Substitutions in an antibody Fv designed against a bacterial sorting domain protein

Target, a secretion system C-terminal sorting domain-containing protein: MADAKDNNVFNNFELYQNYPNPFNPTTTVRFFMKEEGNVKLEVYNMLGEKLLDLLDERMSEGNHEVLVDAGNLASGVYIYRLNVNNTFAIAKTMTLLK

Starting Fv: VH: EVQLVQSGAEVKKPGESLRISCKGSGYSFTDDYISWVRQMPGKGLEWMGRIDPEDSNTNYSPSFQGHVTLSADKSISTAYLQWSSLKASDTAIYYCARLPDEPLQYFDSWGQGTLVTVSS VL: DIQMTQSPSSLSASVGDRVTITCRASQSIGVLLNWYQQKPGKAPKLLIYAASKLQSGVPSRFSGRLSGTDFTLTISSLQPEDFATYYCQQSATSLFTFGQGTKVEIK

A model of the two together, with the target as the first chain:
């Protein structure tokens, strides 16, 4: 009868929807770290090709912002993916309208 | 051709241990994750966890953390799902599935399933 | 957790009918949704990935669409081999979750 999960480590990290969305050609990606960790933040096209490496470093706890400059990318839908400690991953999509 | 071949059906009693296997072929076994999915009788699909066979890094669903152990032996291209003490509620079909190491995460190949029956 | 609510839980239809199954995500997941078909006694089979892209070998009568957090799987002309249970699955987080399934019965 529990209403919540006991050991839900997936609540330690959040990836927020980029703003603005749609965007042209810059947007901001924000995420939250409950504790420090090794972070990769990457952008892919819908074919799964990696286009940008936004972060690949150890990040402290708290809220973080990253400016994404997609000036060299075509209009379309892109995936941005937060990976923490090679264990926890969240992805969202963003729409570039030039 | 990618194939995932699982070990055969098991009939066990509560409290017994069990390890079932999933052998991959037709691809580089260490390039992709292996996930395990439970299907209880008459019910839907539940993701249990996944393992990276390259380094044995695991990620478990909170519902299964502490209840099962995932492991792999990359030298024989085999992944394992293991219980140290089975419960009657573990009665289900267990599938292994390949999860490509790509941002579009889908289960593109599935084992045939292993029926585990746990009865008092 | 991202919850996937699938409807209807079951339906009956005739060969040749257009069938639509709906899956709703509890939050925005973009196109990061997959559809699977499972026939009785068989493993699931991937039909559609990224909301709308057909897996190789899947008949063109299957299609997927999204509007916001609502995803639909459509079978344009139901065939006898399409009677099965269909599941959606979100891939936006590494905690993958499935809808509860929709059983399609041929009448």
């Amino acid at each position: 009868m529990a209403d919540a999960k006991d050991n839900n480590v997936f609540n330690n990290f959040e990836l927020y929807q980029n703003y603005p969305n749609p965007f042209n050609p810059t947007t901001t990606v924000r995420f939250f770290m409950k504790e420090e960790g090794n972070v990769k933040l990457e952008v892919y096209n819908m074919l799964g090709e990696k286009l940008l490496d936004l972060l690949d470093e150890r990040m402290s706890e708290g809220n973080h912002e990253v400016l994404v400059d997609a000036g060299n990318l075509a209009s379309g839908v892109y995936i941005y993916r937060l990976n923490v400690n090679n264990t926890f991953a969240i992805a969202k999509t963003m729409t570039l309208l030039k | 051709e990618v194939q995932l071949v699982q070990s055969g059906a098991e009939v066990k009693k509560p409290g017994e241990s069990l390890r079932i296997s999933c052998k991959g072929s037709g691809y580089s076994f260490t390039d992709d994750y292996i996930s395990w999915v439970r299907q209880m009788p008459g019910k839907g699909l539940e993701w249990m966890g996944r393992i990276d066979p390259e380094d044995s890094n695991t990620n478990y669903s909170p519902s299964f953390q502490g209840h099962v152990t995932l492991s792999a032996d990359k030298s024989i291209s085999t992944a394992y799902l293991q219980w140290s003490s089975l419960k009657a509620s573990d009665t289900a079909i267990y599938y292994c599935a390949r999860l490509p190491d790509e941002p579009l995460q889908y289960f593109d190949s599935w084992g045939q399933g292993t029926l585990v029956t746990v009865s008092s | 957790d991202i919850q996937m609510t699938q409807s209807p839980s079951s339906l009956s239809a005739s060969v040749g009918d257009r069938v639509t199954i709906t899956c709703r995500a509890s939050q925005s997941i973009g196109v990061l949704l997959n559809w699977y078909q499972q026939k009785p006694g068989k493993a699931p089979k991937l039909l559609i990935y990224a909301a709308s892209k057909l897996q190789s070998g899947v008949p063109s009568r299957f299609s997927g669409r999204l509007s916001g957090t609502d995803f639909t799987l459509t079978i344009s002309s139901l065939q006898p081999e399409d009677f099965a249970t269909y599941y959606c699955q979100q891939s936006a987080t590494s905690l993958f979750t499935f809808g509860q399934g929709t059983k399609v019965e041929i009448k």

The site comprised the target's strand residues Tyr44, Ile79, Arg81 and Thr87 to Thr93, with loop residues Phe10, Met46, Leu47, Gly48 and Asn86. Binder residues are labelled heavy or light and numbered sequentially along each chain, not by an antibody scheme; unlabelled residues belong to the target. All structures and binding outcomes here were computed, and none was measured in an assay. Each trial modified the parent sequence, the best design up to that point.

Trial 1 changed light alanine 92 to glutamate and light leucine 95 to serine, both in CDR-L3. With these in place, the binder was predicted to underperform the parent sequence. Light Ala92 had hydrogen-bonded backbone to backbone with Ala91, and light Leu95 had rested against Phe10. The variant could not be placed reliably, although serine plausibly offered Phe10 too little nonpolar surface.

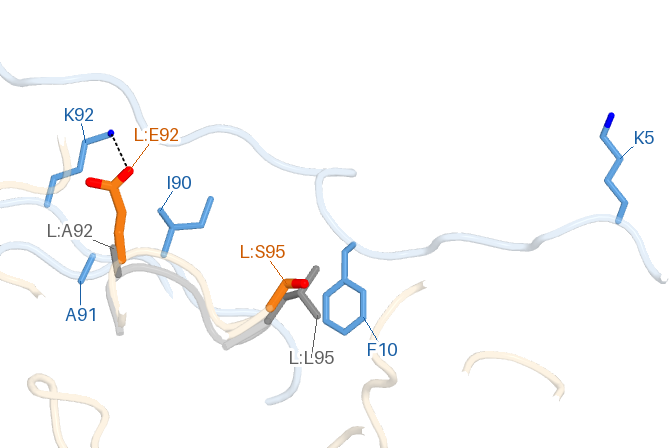
Light alanine 92 to glutamate and leucine 95 to serine near Phe10 and Ala91, with old side chains gray, new ones orange and target residues blue. Only one of the repeated predictions is pictured each time, with dashes for its possible hydrogen bonds; the description keeps to bonds found in a majority of the models.

Trial 2 changed light leucine 32 to isoleucine (CDR-L1) and light alanine 50 to glutamine (CDR-L2). The pair undermined the modelled interaction. Light Leu32 had lain against Ala91 and Thr93, while light Ala50 grazed Met46. No dependable complex emerged; isoleucine's earlier branching or glutamine's polarity may have fitted poorly.

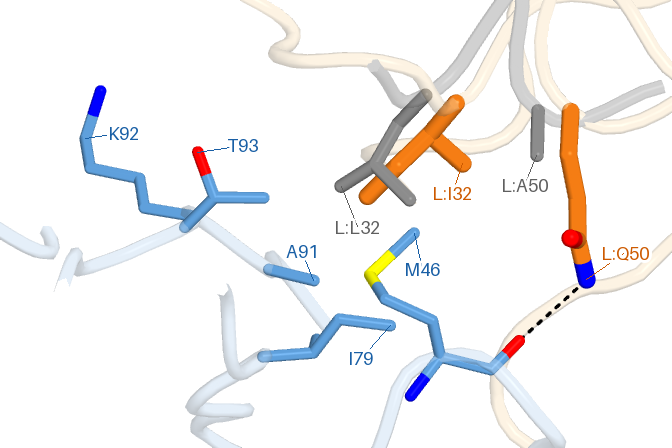
Light leucine 32 to isoleucine and alanine 50 to glutamine, with Met46, Ala91 and Thr93.

Trial 3 changed light serine 28 to arginine (CDR-L1) and light serine 94 to glycine (CDR-L3). Predicted binding strength was far lower than for the parent sequence. Light Ser28 had only brushed Gln17 and Lys92, whereas light Ser94 had hydrogen-bonded to the Ala89 backbone. The new arrangement was uncertain, but glycine may have loosened that attachment, or arginine repelled Lys92.

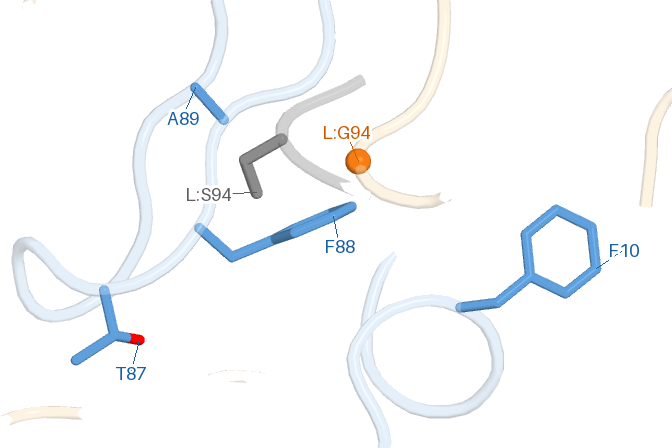
Light serine 94 to glycine beside Thr87, Phe88 and Ala89.

Trial 4 changed light alanine 92 to glutamine and light leucine 95 to arginine. In this model, the binder became much worse at binding the target. No credible placement showed what became of the Ala91 and Phe10 contacts. As in trial 1, a polar residue had replaced the leucine beside Phe10, a possible shared cause.

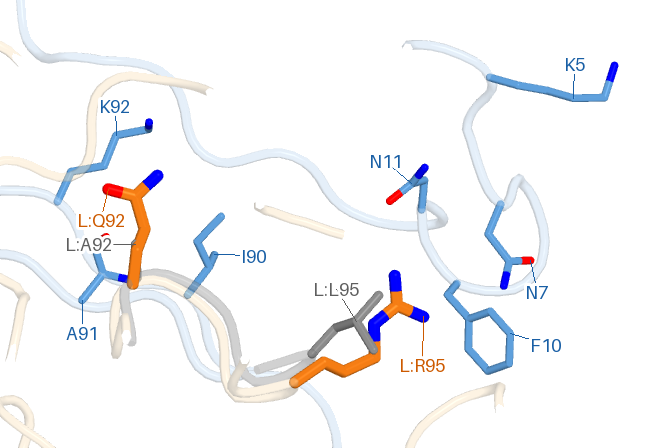
Light alanine 92 to glutamine and leucine 95 to arginine, with Phe10, Ala91 and Lys92.

Trial 5 changed light leucine 32 to proline and light alanine 92 to asparagine. Bearing these, the binder was expected to bind far less strongly. Both original residues had engaged Ala91, and the variant's position was unresolved. Proline constrains the backbone and may have distorted CDR-L1.

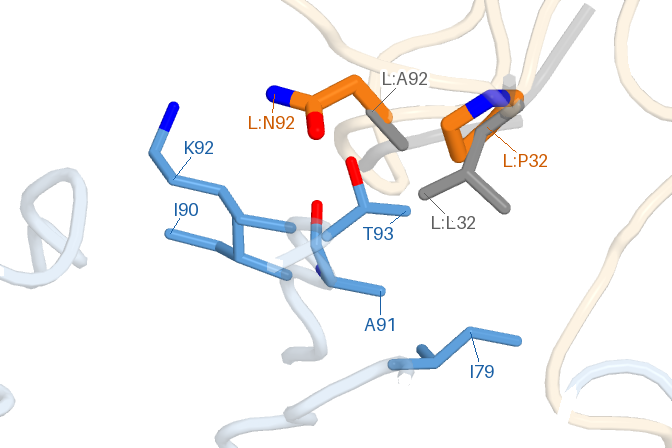
Light leucine 32 to proline and alanine 92 to asparagine around Ala91 and Thr93.

Trial 6 changed light threonine 93 to isoleucine and light leucine 95 to phenylalanine, both in CDR-L3. Set against the parent sequence, predicted binding was about the same. The binder shifted: light Ile93 met Phe88, where threonine had skimmed Ala89 and Ile90, but light Phe95 largely withdrew from Phe10. Heavy Pro103 reached Ile79, and light Lys53 reached Met46. Gains and losses perhaps cancelled, and the starting design remained the parent.

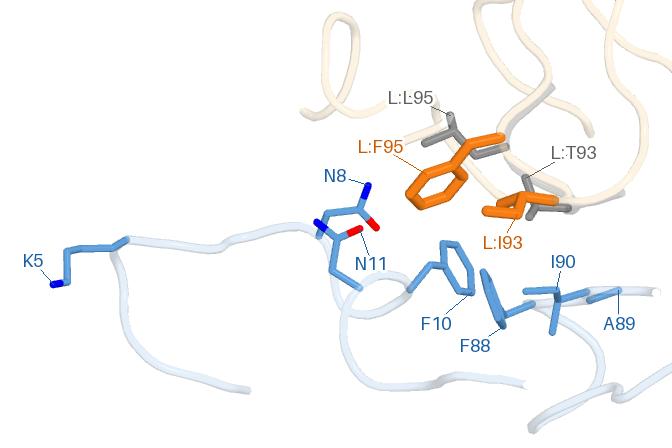
Light threonine 93 to isoleucine and leucine 95 to phenylalanine, with Phe10, Phe88 and Ile90.

Trial 7 changed heavy glutamate 102 to glycine (CDR-H3) and light alanine 50 to methionine. With both in place, the binder was predicted to outbind the parent sequence, and both were carried forward. Heavy Glu102 had lacked a stable contact, and glycine just reached Arg81. Light Met50 turned a glancing contact with Met46 into close packing. Its long, nonpolar side chain plausibly suited that partner, though neither substitution was tested alone.

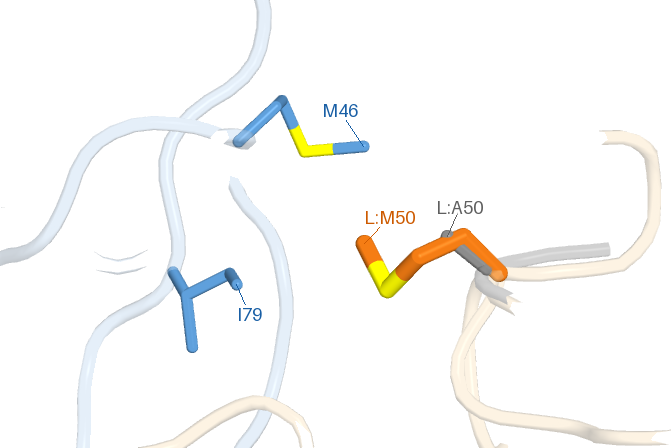
Light alanine 50 to methionine, with Met46 and Ile79.

Trial 8 changed light glycine 30 to arginine and light leucine 32 to glycine, both in CDR-L1. These severely undermined the computed interaction. Light Gly30 had grazed Thr93 and light Leu32 had covered Ala91. The variant found no reliable position, possibly because glycine left that surface bare or arginine crowded the loop.

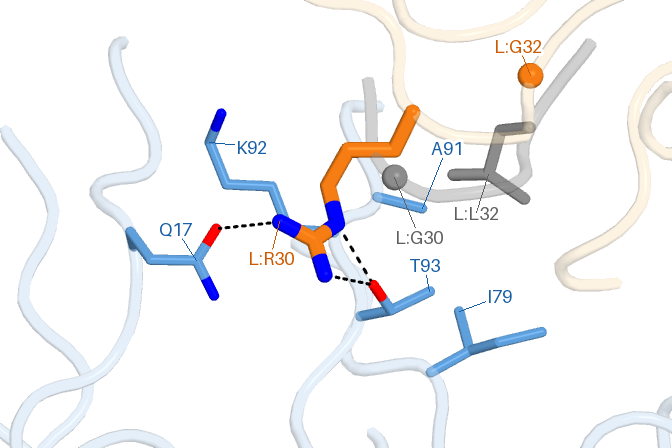
Light glycine 30 to arginine and leucine 32 to glycine near Ala91 and Thr93.

Trial 9 changed heavy asparagine 59 to glutamine (CDR-H2). Predicted binding strength was roughly level with the parent sequence, which was retained. The longer amide lost the hydrogen bond to the Thr87 backbone and only brushed Thr87 and Phe88. New contacts may have compensated: heavy Pro103 met Ile79, and light Ser28 and light Leu32 engaged Lys92.

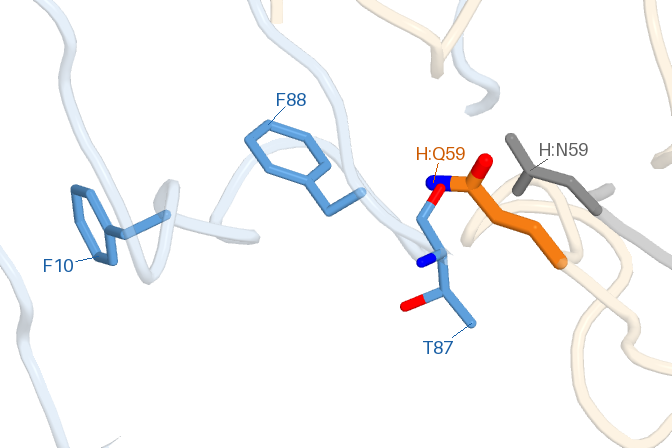
Heavy asparagine 59 to glutamine, with Phe10, Thr87 and Phe88.

Trial 10 changed heavy proline 103 to phenylalanine (CDR-H3) and light leucine 95 to serine. In this model, the pair left the binder far worse at binding. Heavy Pro103 had nestled against Tyr44 and Gly48, and light Leu95 against Phe10. With no trustworthy complex, the loss of proline's compact rigidity and of leucine's nonpolar surface both remained possible causes.

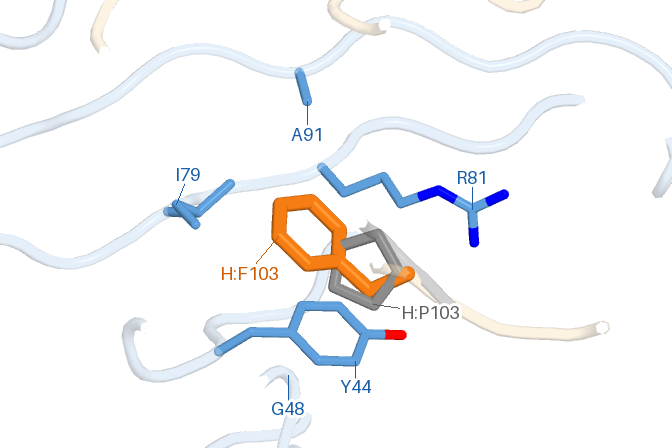
Heavy proline 103 to phenylalanine beside Tyr44, Gly48 and Ile79.

Trial 11 changed light leucine 32 to phenylalanine. Bearing this substitution alone, the binder was predicted to bind far more strongly, and it became the parent sequence. Leucine had covered Ala91, whereas the ring spanned Ile79, Ala91, Lys92 and Thr93, suggesting that a flat side chain of this size matched the strand surface. Heavy Arg50 and heavy Gly102 gained hydrogen bonds to Thr87 and Arg81 respectively, while heavy Pro62 left Phe10.

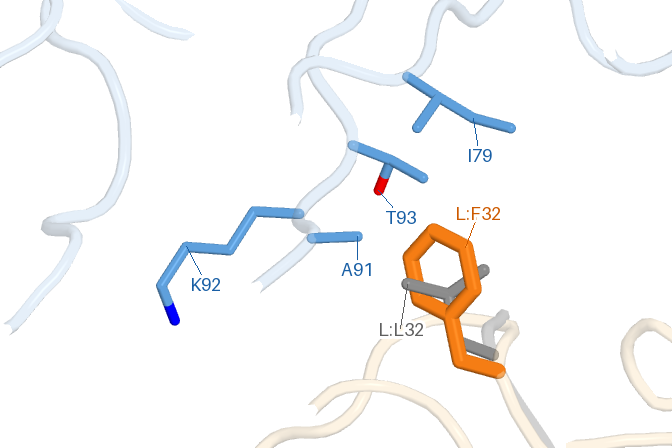
Light leucine 32 to phenylalanine, with Ile79, Ala91, Lys92 and Thr93.

Trial 12 changed heavy asparagine 59 to tyrosine and light alanine 92 to glutamine. Against the parent sequence, computed binding was superior, and both were kept. Heavy Tyr59 lay against Thr87 and Phe88, giving up asparagine's Phe10 contact and Thr87 hydrogen bond. Light Gln92 kept the backbone pairing with Ala91 and added a hydrogen bond to that backbone. Either gain may have outweighed the loss of the hydrogen bonds acquired in trial 11 and of light Leu95's contact with Phe10. Glutamine's acceptance here pointed to light Arg95 as the likelier problem in trial 4.

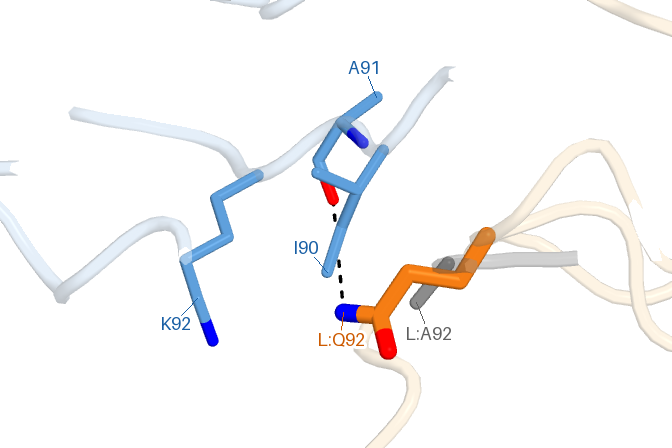
Light alanine 92 to glutamine alongside Ile90, Ala91 and Lys92.

Trial 13 changed heavy tyrosine 59 to phenylalanine and light lysine 53 to arginine (CDR-L2). With these in place, the binder was predicted to roughly match the parent sequence, which stood. Heavy Phe59 preserved the Thr87 and Phe88 contacts, so the hydroxyl seemed dispensable. Light Arg53 lost lysine's hydrogen bond to the Met46 backbone, perhaps offset by new contacts with Asn86, Phe10 and Val9 elsewhere.

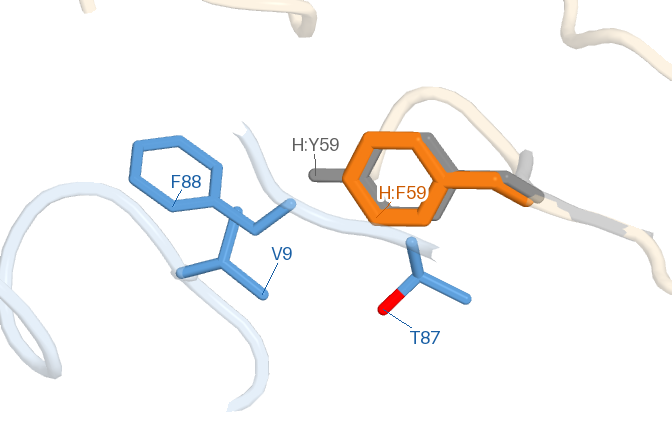
Heavy tyrosine 59 to phenylalanine, with Val9, Thr87 and Phe88.

Trial 14 changed heavy tyrosine 59 to tryptophan and light serine 94 to aspartate. The modelled interaction was greatly weakened. Heavy Trp59 kept Thr87 but exchanged Phe88 for Val9 and Phe10. Light Asp94 still held Ala89 but lost serine's hydrogen bond to the Thr87 backbone, and heavy Arg50 switched from Asn86 to Thr87. Aspartate cannot normally donate a side-chain hydrogen bond, which may have mattered, but the contacts did not fully explain so large a decline.

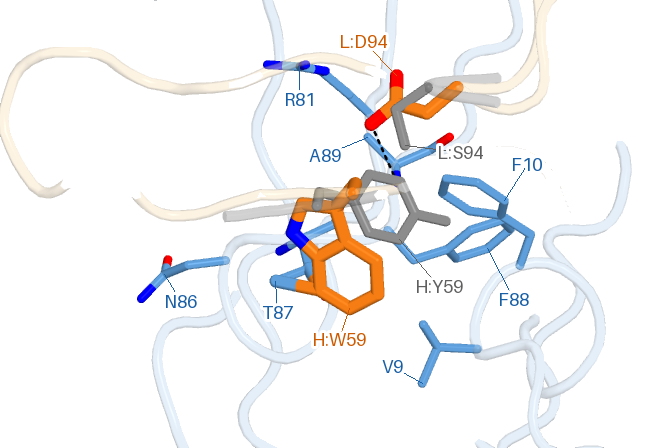
Heavy tyrosine 59 to tryptophan and light serine 94 to aspartate, with Phe10 and Thr87 to Ala89.

Trial 15 changed heavy leucine 104 to glutamine (CDR-H3) and light phenylalanine 32 to tryptophan. Predicted binding strength fell far below that of the parent sequence. Heavy Leu104 had rested on Gly48, and light Phe32 on the surface around Ala91. The variant could not be positioned with confidence; tryptophan may have been too large, or glutamine too polar.

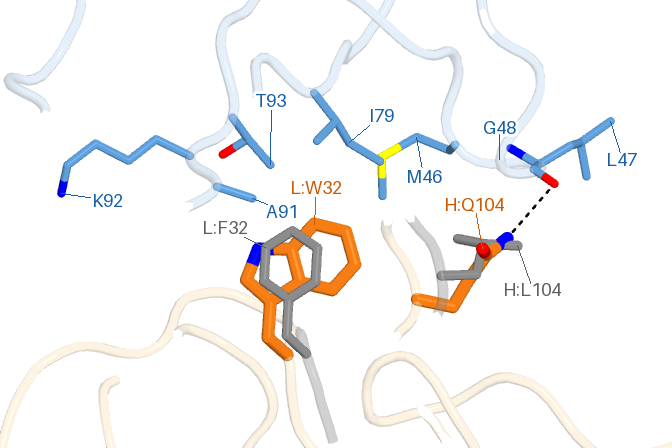
Heavy leucine 104 to glutamine and light phenylalanine 32 to tryptophan, with Gly48, Ile79 and Ala91.

Trial 16 changed heavy leucine 104 to phenylalanine and light glutamine 92 to glutamate. In this model, binding was neither clearly better nor worse, and neither substitution was kept. Heavy Phe104 extended the Gly48 contact to Met46 and Leu47. Light Glu92 retained the backbone pairing but traded glutamine's extra hydrogen bond for a salt bridge with Lys92, and heavy Asn57 bonded to Asn86. The added contacts brought no evident benefit.

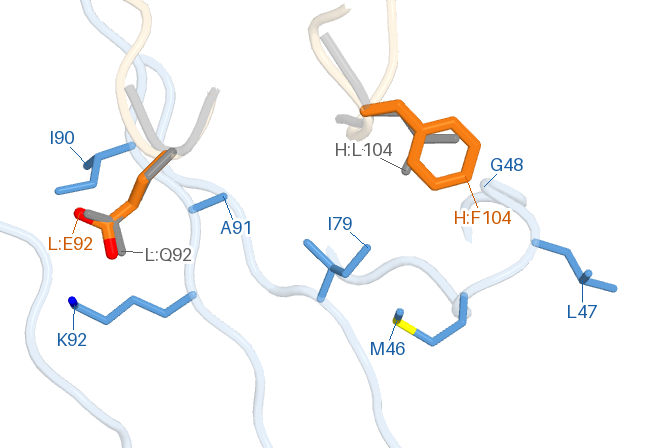
Heavy leucine 104 to phenylalanine and light glutamine 92 to glutamate, with Met46 to Gly48, Ala91 and Lys92.

The best design, from trial 12, carried heavy Tyr59 and Gly102 with light Phe32, Met50 and Gln92. It had a confidently modelled interface and was predicted to bind far better than the starting design.

Final Fv: VH: EVQLVQSGAEVKKPGESLRISCKGSGYSFTDDYISWVRQMPGKGLEWMGRIDPEDSNTYYSPSFQGHVTLSADKSISTAYLQWSSLKASDTAIYYCARLPDGPLQYFDSWGQGTLVTVSS VL: DIQMTQSPSSLSASVGDRVTITCRASQSIGVFLNWYQQKPGKAPKLLIYMASKLQSGVPSRFSGRLSGTDFTLTISSLQPEDFATYYCQQSQTSLFTFGQGTKVEIK

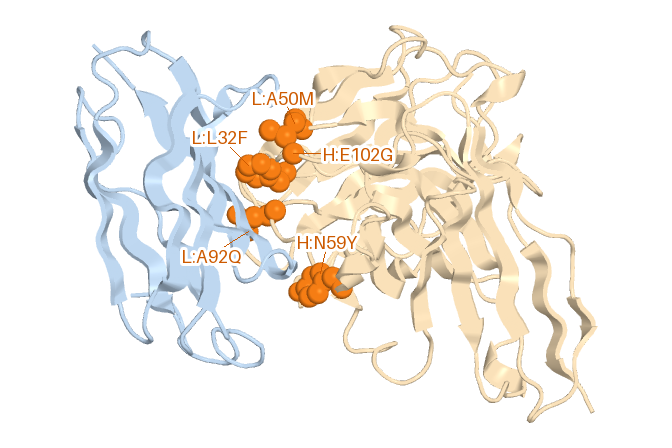
The final complex, with the target pale blue, the binder pale orange and side chains differing from the start as orange spheres.

Overall, the predictions favored backbone hydrogen bonds along the target's Thr87 to Ala91 strand, flanked by nonpolar packing. The clearest preference was phenylalanine at light 32, over Ile79 and Ala91 to Thr93. Light 92 and 94 held the strand, with glutamine or glutamate accommodated at 92 and serine favored at 94. With less certainty, the models favored methionine at light 50 against Met46, glycine at heavy 102, tyrosine or phenylalanine at heavy 59 against Thr87 and Phe88, proline at heavy 103 against Tyr44 and Gly48, and leucine or phenylalanine at heavy 104 and light 95. Heavy Arg50 and light Lys53 added hydrogen bonds to the Asn86 and Met46 backbones.

The predictions argued against polar residues at light 95 or heavy 104, glycine or aspartate at light 94, tryptophan at heavy 59, phenylalanine at heavy 103, and isoleucine, proline, glycine or tryptophan at light 32. Each was tested only alongside another substitution, so these cautions remained provisional.